Editing a minibinder against an O-acetyl-ADP-ribose deacetylase

The binder covers a helix, a neighbouring strand with its flanking loops, and part of a second strand on O-acetyl-ADP-ribose deacetylase from the Klebsiella/Raoultella group. All structures and effects described here come from prediction, with no binding measured.

Target sequence: MGRSGTAAIARRLKLLADAYKNSLQLAAANSYRSIAFPAISTGVYGYPKQAAAEIAVRTVNAFLTRYNPLERVCFVCFDAETAEIYHRLLQAQ

Starting binder: MSELEKIAKEFFEDENSEVIIYSEEEFTTSQGNPIYLLGGIRIDLDDGDKGIFFLMYNIEKNGDAPLSAEDFLEALKIMFEKAKELL

Modelled complex:
């Protein structure tokens, strides 16, 4: 029963979600109306770019349901594969 | 200007906005990773509303190396602190 990688993956995804949340909080605390992040084009912590994009979009959506000065969050994509991933995720909203 | 700066202006600057690139630098994170940082502010020329944006890459791995969540957050805090100095 050697599936230790599942717990490590969950921890890494939580750390990524927290990083987005903290960044959104900093932007809101400084009265910015928008923030743009670089899209992760390779694995952060080595996990696939699909999972990283899912966490980013989910975390941003959860944050934007609250009252705060932020009105818009953008993801800057440097290649077509990454852009397609974020495009698909944002269309599901 | 750098490739990253050209991309940043292409995404964020138009006839009703001004883009200010306030920082373009190399930063070694507390994890020991050298990353390239670009931070900018988009200002709406009609009402003065502000947007902030960040671009970052791991220099030694041509942007393909994973960044830890700590490195990502550390870089963003640096960009915010530098933005405060301009505002």
């Amino acid at each position: 029963m050697g599936r230790s990688g599942t717990a490590a993956i969950a921890r890494r995804l939580k750390l990524l979600a927290d990083a987005y949340k903290n960044s959104l909080q900093l932007a809101a605390a400084n009265s910015y109306r928008s923030i743009a992040f670089p899209a992760i084009s390779t694995g952060v912590y080595g996990y696939p770019k699909q999972a990283a994009a899912e966490i980013a979009v989910r975390t941003v959506n959860a944050f934007l349901t609250r009252y705060n000065p932020l009105e818009r969050v953008c993801f800057v994509c440097f290649d077509a594969e990454t852009a397609e991933i974020y495009h698909r995720l944002l269309q599901a909203q | 200007m750098s490739e990253l700066e050209k991309i940043a202006k292409e995404f964020f600057e138009d006839e009703n906005s001004e883009v200010i690139i306030y920082s373009e630098e190399e930063f070694t994170t507390s994890q020991g990773n050298p990353i390239y940082l670009l931070g900018g502010i988009r200002i709406d020329l009609d009402d003065g509303d502000k947007g902030i944006f960040f671009l970052m890459y791991n220099i030694e791995k041509n942007g393909d190396a994973p960044l830890s969540a700590e490195d990502f957050l550390e870089a963003l805090k640096i960009m915010f602190e530098k933005a405060k100095e301009l505002l």

Initially, the binder's third strand pairs with the target backbone at Arg33, Ser34 and Ala36. Its first helix lies against target Val76 and Phe78, and its second against Tyr20, Leu26, Phe37 and Pro38. Each candidate is compared with the parent sequence, the best design so far. Edits always refer to binder residues.

Phe72Tyr, in the second helix, is predicted to bind better. Phenylalanine lies against target Tyr20 and Pro38. Tyrosine keeps that packing, reaches Leu16 and Ile40, and hydrogen-bonds to Tyr20 and the Pro38 backbone. Its hydroxyl probably satisfies polar groups within an otherwise greasy site. This candidate becomes the parent sequence.

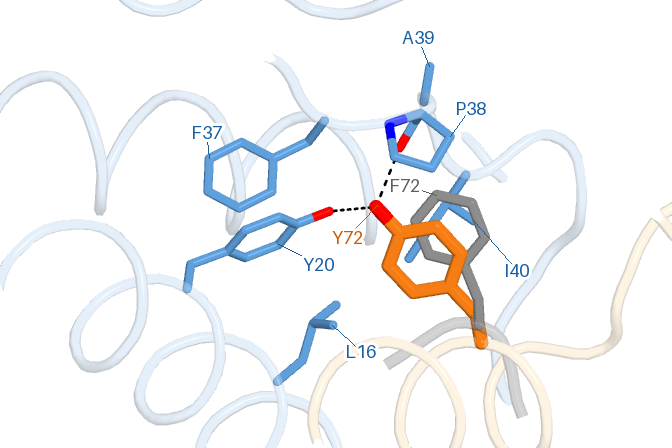
Phe72Tyr near target Leu16, Tyr20, Pro38 and Ile40, with the old binder overlaid on the new pose (old side chain gray, new orange, target blue). Only one of the repeated predictions is pictured each time, with dashes for its possible hydrogen bonds; only those that persist from model to model count as bonds in the text.

Tyr72Trp ranks lower. The indole still bonds to the target's Pro38 backbone and picks up Phe37, but gives up the Tyr20 hydrogen bond and the packing against Pro38. Binder Leu76 also loses Tyr20, suggesting that the larger ring disturbs the local fit. Tyrosine stays.

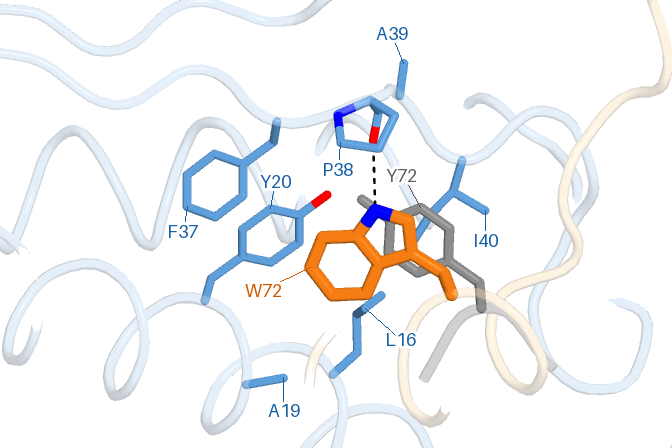
Tyr72Trp near target Tyr20, Phe37 and Pro38.

With Phe11Leu, in the first helix, predicted affinity is essentially unchanged. Phenylalanine rests on target Val76 and Phe78, whereas leucine only grazes Val76. The ring's contacts therefore seem to contribute little. The parent sequence is kept.

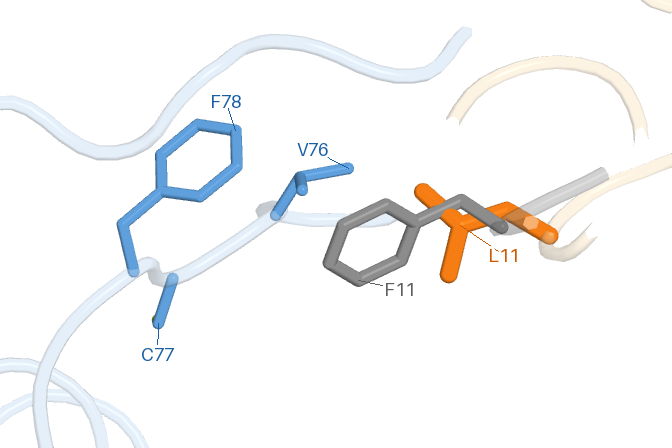
Phe11Leu near target Val76 and Phe78.

The candidate combining Ile52Ser, Phe53Leu and Leu87Lys ranks far worse, and the model cannot place it reliably. In the parent, Ile52 sits against target Tyr32 and Ile35, Phe53 against Ala36, and the terminal Leu87 against Leu26, Asn30 and Tyr32. Each edit shrinks a nonpolar side chain or makes it charged, so any could contribute. None is kept.

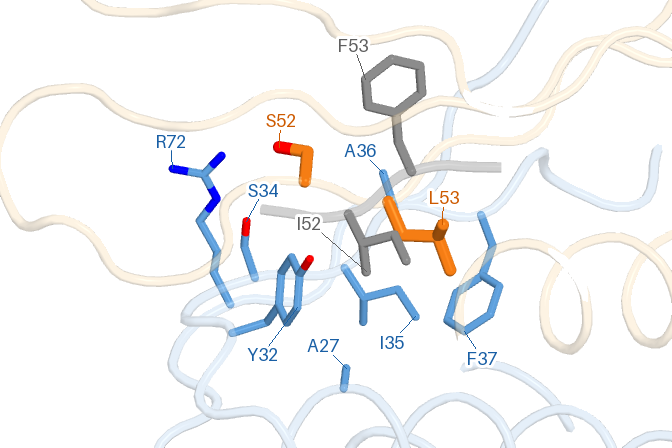
Ile52Ser and Phe53Leu overlaid on the parent's pose, near target Tyr32, Ile35 and Ala36.

Ala69Phe with Leu87Gln increases predicted affinity. Ala69, in the second helix, scarcely reaches target Thr42, while phenylalanine spreads across Arg12, Leu16 and Val44. Gln87 leaves Leu26 but stays against Asn30 and Tyr32, adding a hydrogen bond to the latter. Binder Glu70 also forms a salt bridge with target Arg12. The newly covered nonpolar surface is a plausible cause, though the edits are not separated. Both enter the parent sequence.

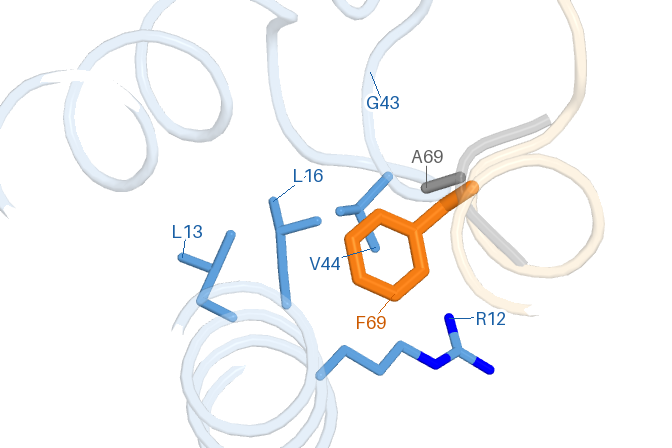
Ala69Phe near target Arg12, Leu16 and Val44.

Ile52Arg is predicted to bind much worse. No dependable pose emerges. Isoleucine covers target Tyr32 and Ile35 just where its backbone pairs with Ser34 and Ala36, and a long, charged side chain is probably hard to bury there. The edit is discarded.

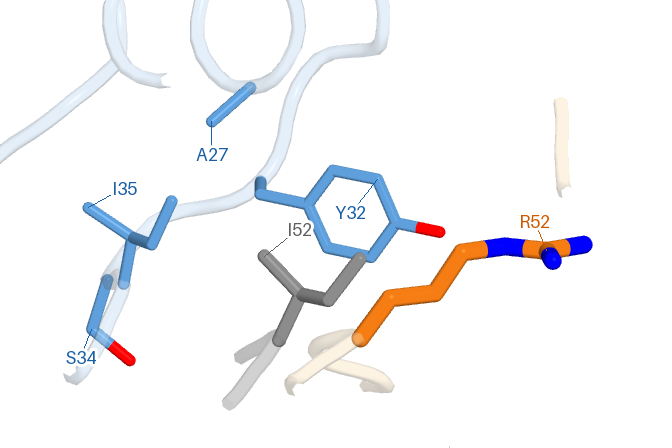
Ile52Arg overlaid on the parent's pose, near target Tyr32 and Ile35.

The modelled interface deteriorates sharply with Ile41Arg and Phe69Ala. In the second strand, Ile41 leans on target Tyr32, which arginine hardly reaches. Alanine gives up the ring's contacts with Arg12, Leu16 and Val44 and finds no stable replacement. Packing thins at separate sites, either of which may matter, and the parent sequence stands.

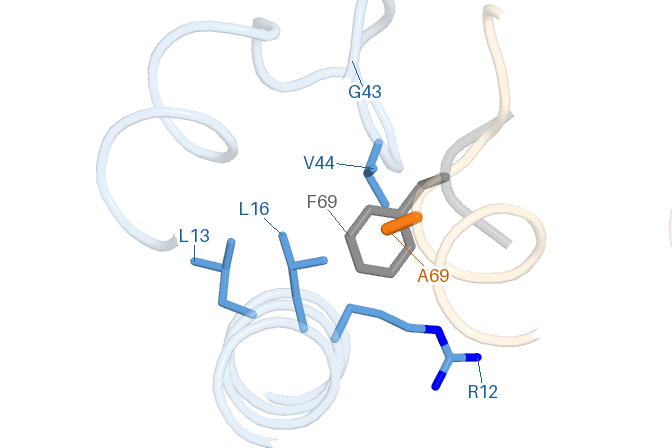
Phe69Ala near target Arg12, Leu16 and Val44.

Tyr72Trp paired with Leu76Val ranks much lower. Tryptophan now touches only target Phe37 and Ile40, without tyrosine's hydrogen bonds. Leu76, a helical turn away, lies against Ala19, Tyr20 and Phe37, but the shorter valine merely brushes Ser23. The drop exceeds that of tryptophan alone in an earlier parent, hinting that valine adds to the cost. Both are dropped.

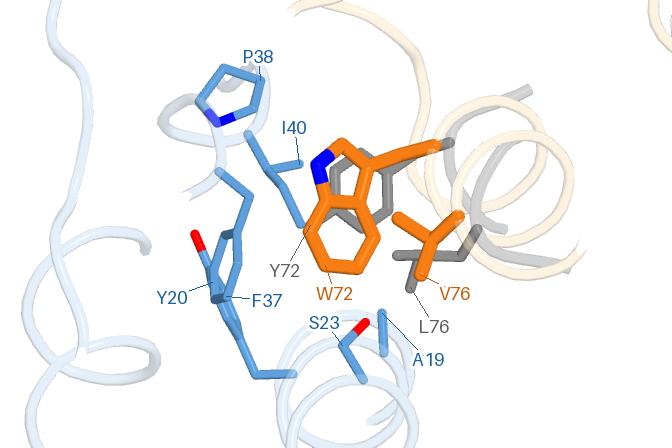
Tyr72Trp and Leu76Val near target Ala19, Tyr20 and Phe37, with the old binder overlaid on the new pose.

For Ile7Glu, Phe54His and Tyr72His together, predicted affinity decreases steeply. The binder's placement becomes uncertain. The original residues cover target Phe78 (Ile7), Ser23, Ile35 and Phe37 (Phe54), and the site around Tyr20 and Pro38 (Tyr72). Making them all more polar probably removes too much hydrophobic contact, but no single edit can be blamed. The parent is unchanged.

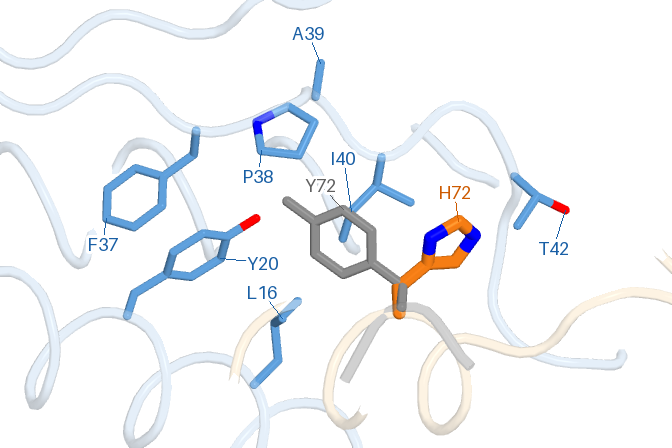
Tyr72His overlaid on the parent's pose, near target Leu16, Tyr20 and Pro38.

Tyr72Arg ranks far worse and yields no trustworthy pose. Arginine can donate hydrogen bonds, but it puts a charge where tyrosine's ring meets target Leu16, Pro38 and Ile40. The site appears to need nonpolar bulk along with its polar group, and tyrosine remains.

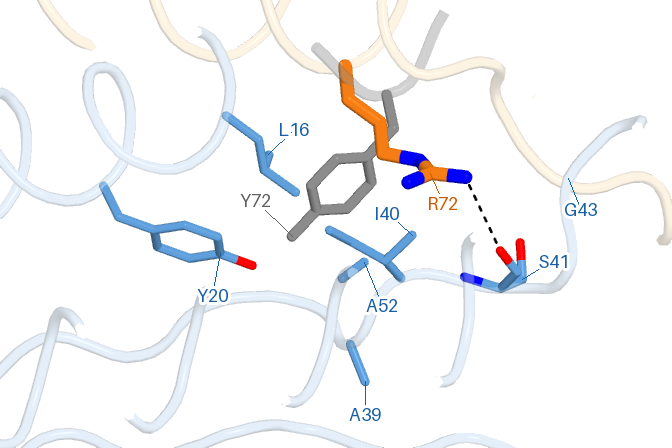
Tyr72Arg near target Leu16, Tyr20 and Ile40.

A candidate carrying Leu67Gln, Ser68Glu and Lys84Tyr is predicted to bind worse. In the loop before the second helix, Gln67 contacts target Thr42 more fully than leucine does, while Glu68, like serine, only skims it. Tyr84 rests on Leu26 just as lysine does. Binder Phe69 trades target Leu16 for Leu13, Pro48 and Ala52, and binder Leu76 loses Tyr20. A shifted helix may be responsible, although the edited residues' own contacts offer no explanation. The edits are set aside.

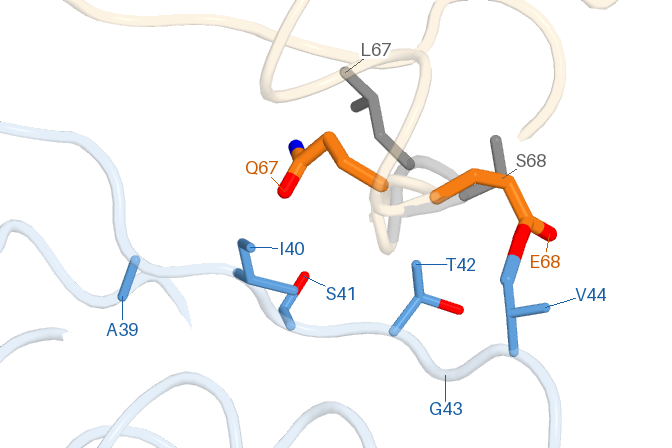
Leu67Gln and Ser68Glu near target Ser41, Thr42 and Gly43.

Under Phe54Tyr and Ser68Phe, the modelled interface deteriorates greatly, leaving no reliable pose. Phe54 nestles against target Ser23, Ile35 and Phe37 while its backbone pairs with Ala36, and Ser68 just reaches Thr42. A hydroxyl buried without a partner or a bulky ring in the loop could each be the cause. Neither is carried forward.

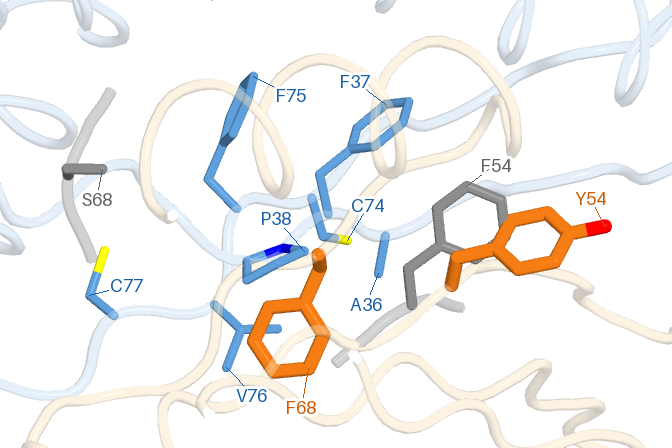
Phe54Tyr and Ser68Phe overlaid on the parent's pose, near target Ala36, Phe37 and Pro38.

Gly51Glu, Ala65Val and Gln87Leu together rank about level with the parent sequence. Glycine lightly touches target Tyr32 and Ser34, whereas Glu51 hydrogen-bonds to Ser34 and forms a salt bridge with the target's Arg72. Val65 grazes Ser41, where alanine has no lasting contact. Leu87 regains Leu26 but forfeits the Tyr32 hydrogen bond. These changes may cancel or may each matter little, and the parent is retained.

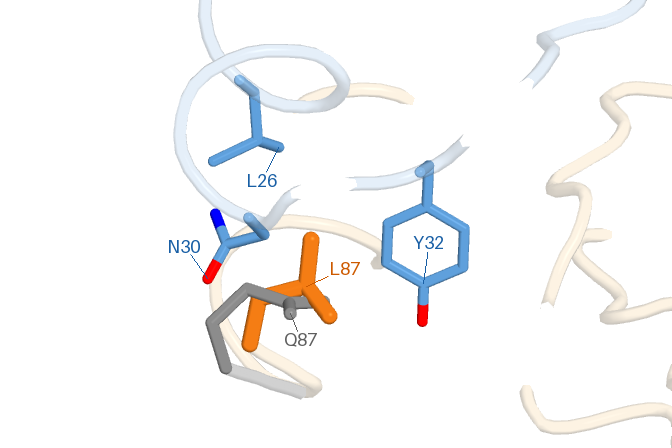
Gln87Leu near target Leu26, Asn30 and Tyr32.

Predicted affinity decreases with Met56Gln and Leu73Pro. Residue 56, in the third strand, still meets target Pro38, and residue 73 still meets Leu15 and Leu16, so these contacts do not explain the decline. Proline lacks the backbone NH that a helix uses and may strain the second helix, while glutamine is a more polar cover for Pro38. Both are left out.

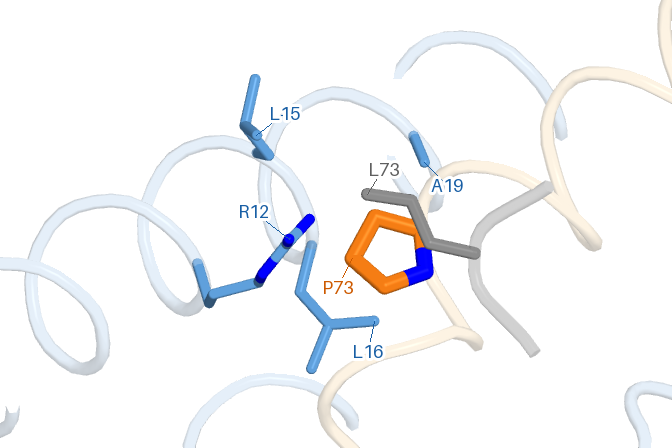
Leu73Pro near target Leu15 and Leu16.

Phe11Arg, Ile52Leu and Gly63Pro together rank higher. Arg11 exchanges packing on target Val76 for a hydrogen bond to the Cys77 backbone. Leu52 preserves isoleucine's contacts with Tyr32 and Ile35 and the strand pairing. Pro63 lightly touches Phe78, unlike glycine, and binder Asp64 now settles against that ring. The new bond or a stiffer loop could help, but credit cannot be assigned. All three join the parent sequence.

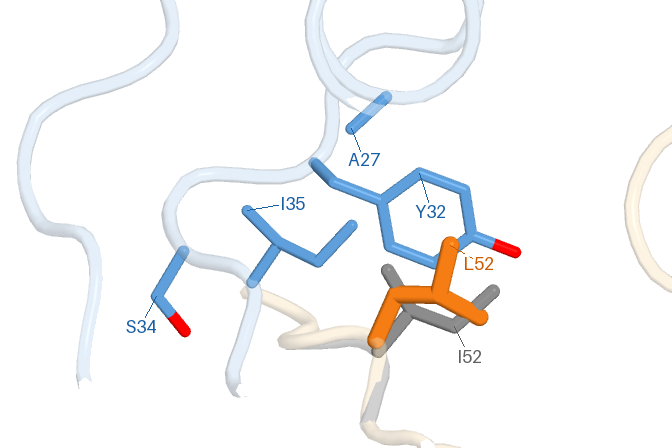
Ile52Leu near target Tyr32 and Ile35.

Leu76Ile is predicted to bind worse. Leucine reaches target Ala19, Tyr20 and Phe37, whereas isoleucine keeps only Ala19, and binder Phe54 loses Ile35. Like valine, isoleucine branches close to the backbone, which probably keeps it from extending to the aromatic rings. Leucine is retained.

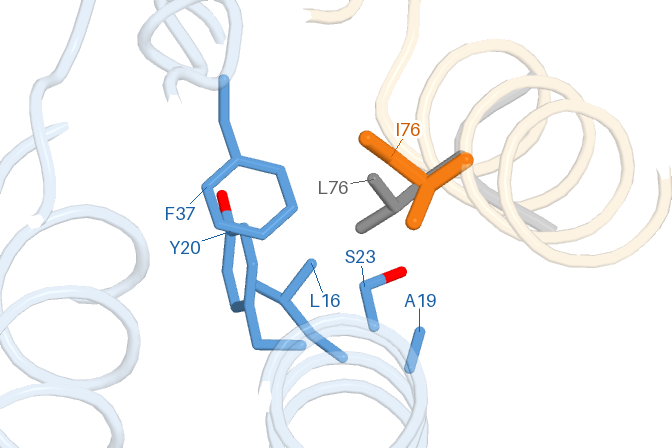
Leu76Ile near target Ala19, Tyr20 and Phe37.

Phe69Ala combined with Tyr72Met ranks worse. Phe69 covers target Arg12, Leu16, Ile40 and Val44, but alanine only brushes Leu16, Ile40 and Ala52. Methionine keeps Pro38 and Ile40 while losing Leu16, Tyr20 and tyrosine's hydrogen bonds. Smaller side chains appear to leave this surface underfilled, though their separate costs are unknown. Neither is adopted.

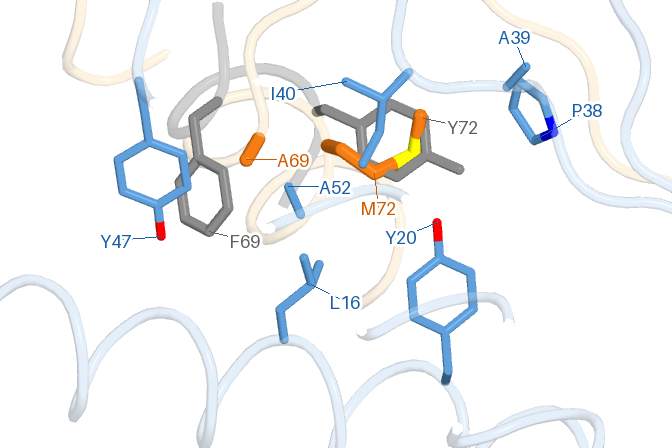
Phe69Ala and Tyr72Met near target Leu16, Tyr20, Pro38 and Ile40.

The best design carries Phe11Arg, Ile52Leu, Gly63Pro, Ala69Phe, Phe72Tyr and Leu87Gln. It ranks far higher than the starting binder, and its interface is modelled with confidence.

Final binder: MSELEKIAKERFEDENSEVIIYSEEEFTTSQGNPIYLLGGIRIDLDDGDKGLFFLMYNIEKNPDAPLSFEDYLEALKIMFEKAKELQ

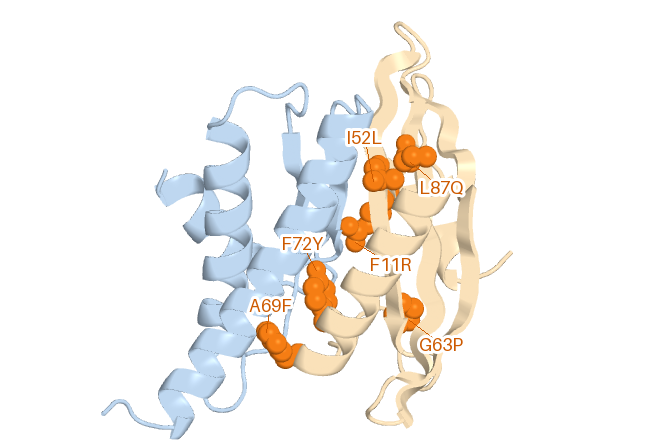
The final complex, with the target pale blue, the binder pale orange and side chains that differ from the start as orange spheres.

The predictions favor a binder that pairs with the target backbone from Arg33 to Ala36 and packs a helix alongside. The clearest preferences are tyrosine at binder position 72, which both packs and hydrogen-bonds at target Tyr20 and Pro38; leucine at 76, reaching Tyr20 and Phe37; and isoleucine or leucine at 52, against Tyr32 and Ile35. Combined edits also support phenylalanine at 54 and 69, less directly. Binder positions 11 and 87 seem more tolerant and can carry hydrogen-bonding side chains. The predictions argue against arginine at 52 or 72, tryptophan at 72, branching near the backbone at 76 and, more tentatively, proline within the second helix.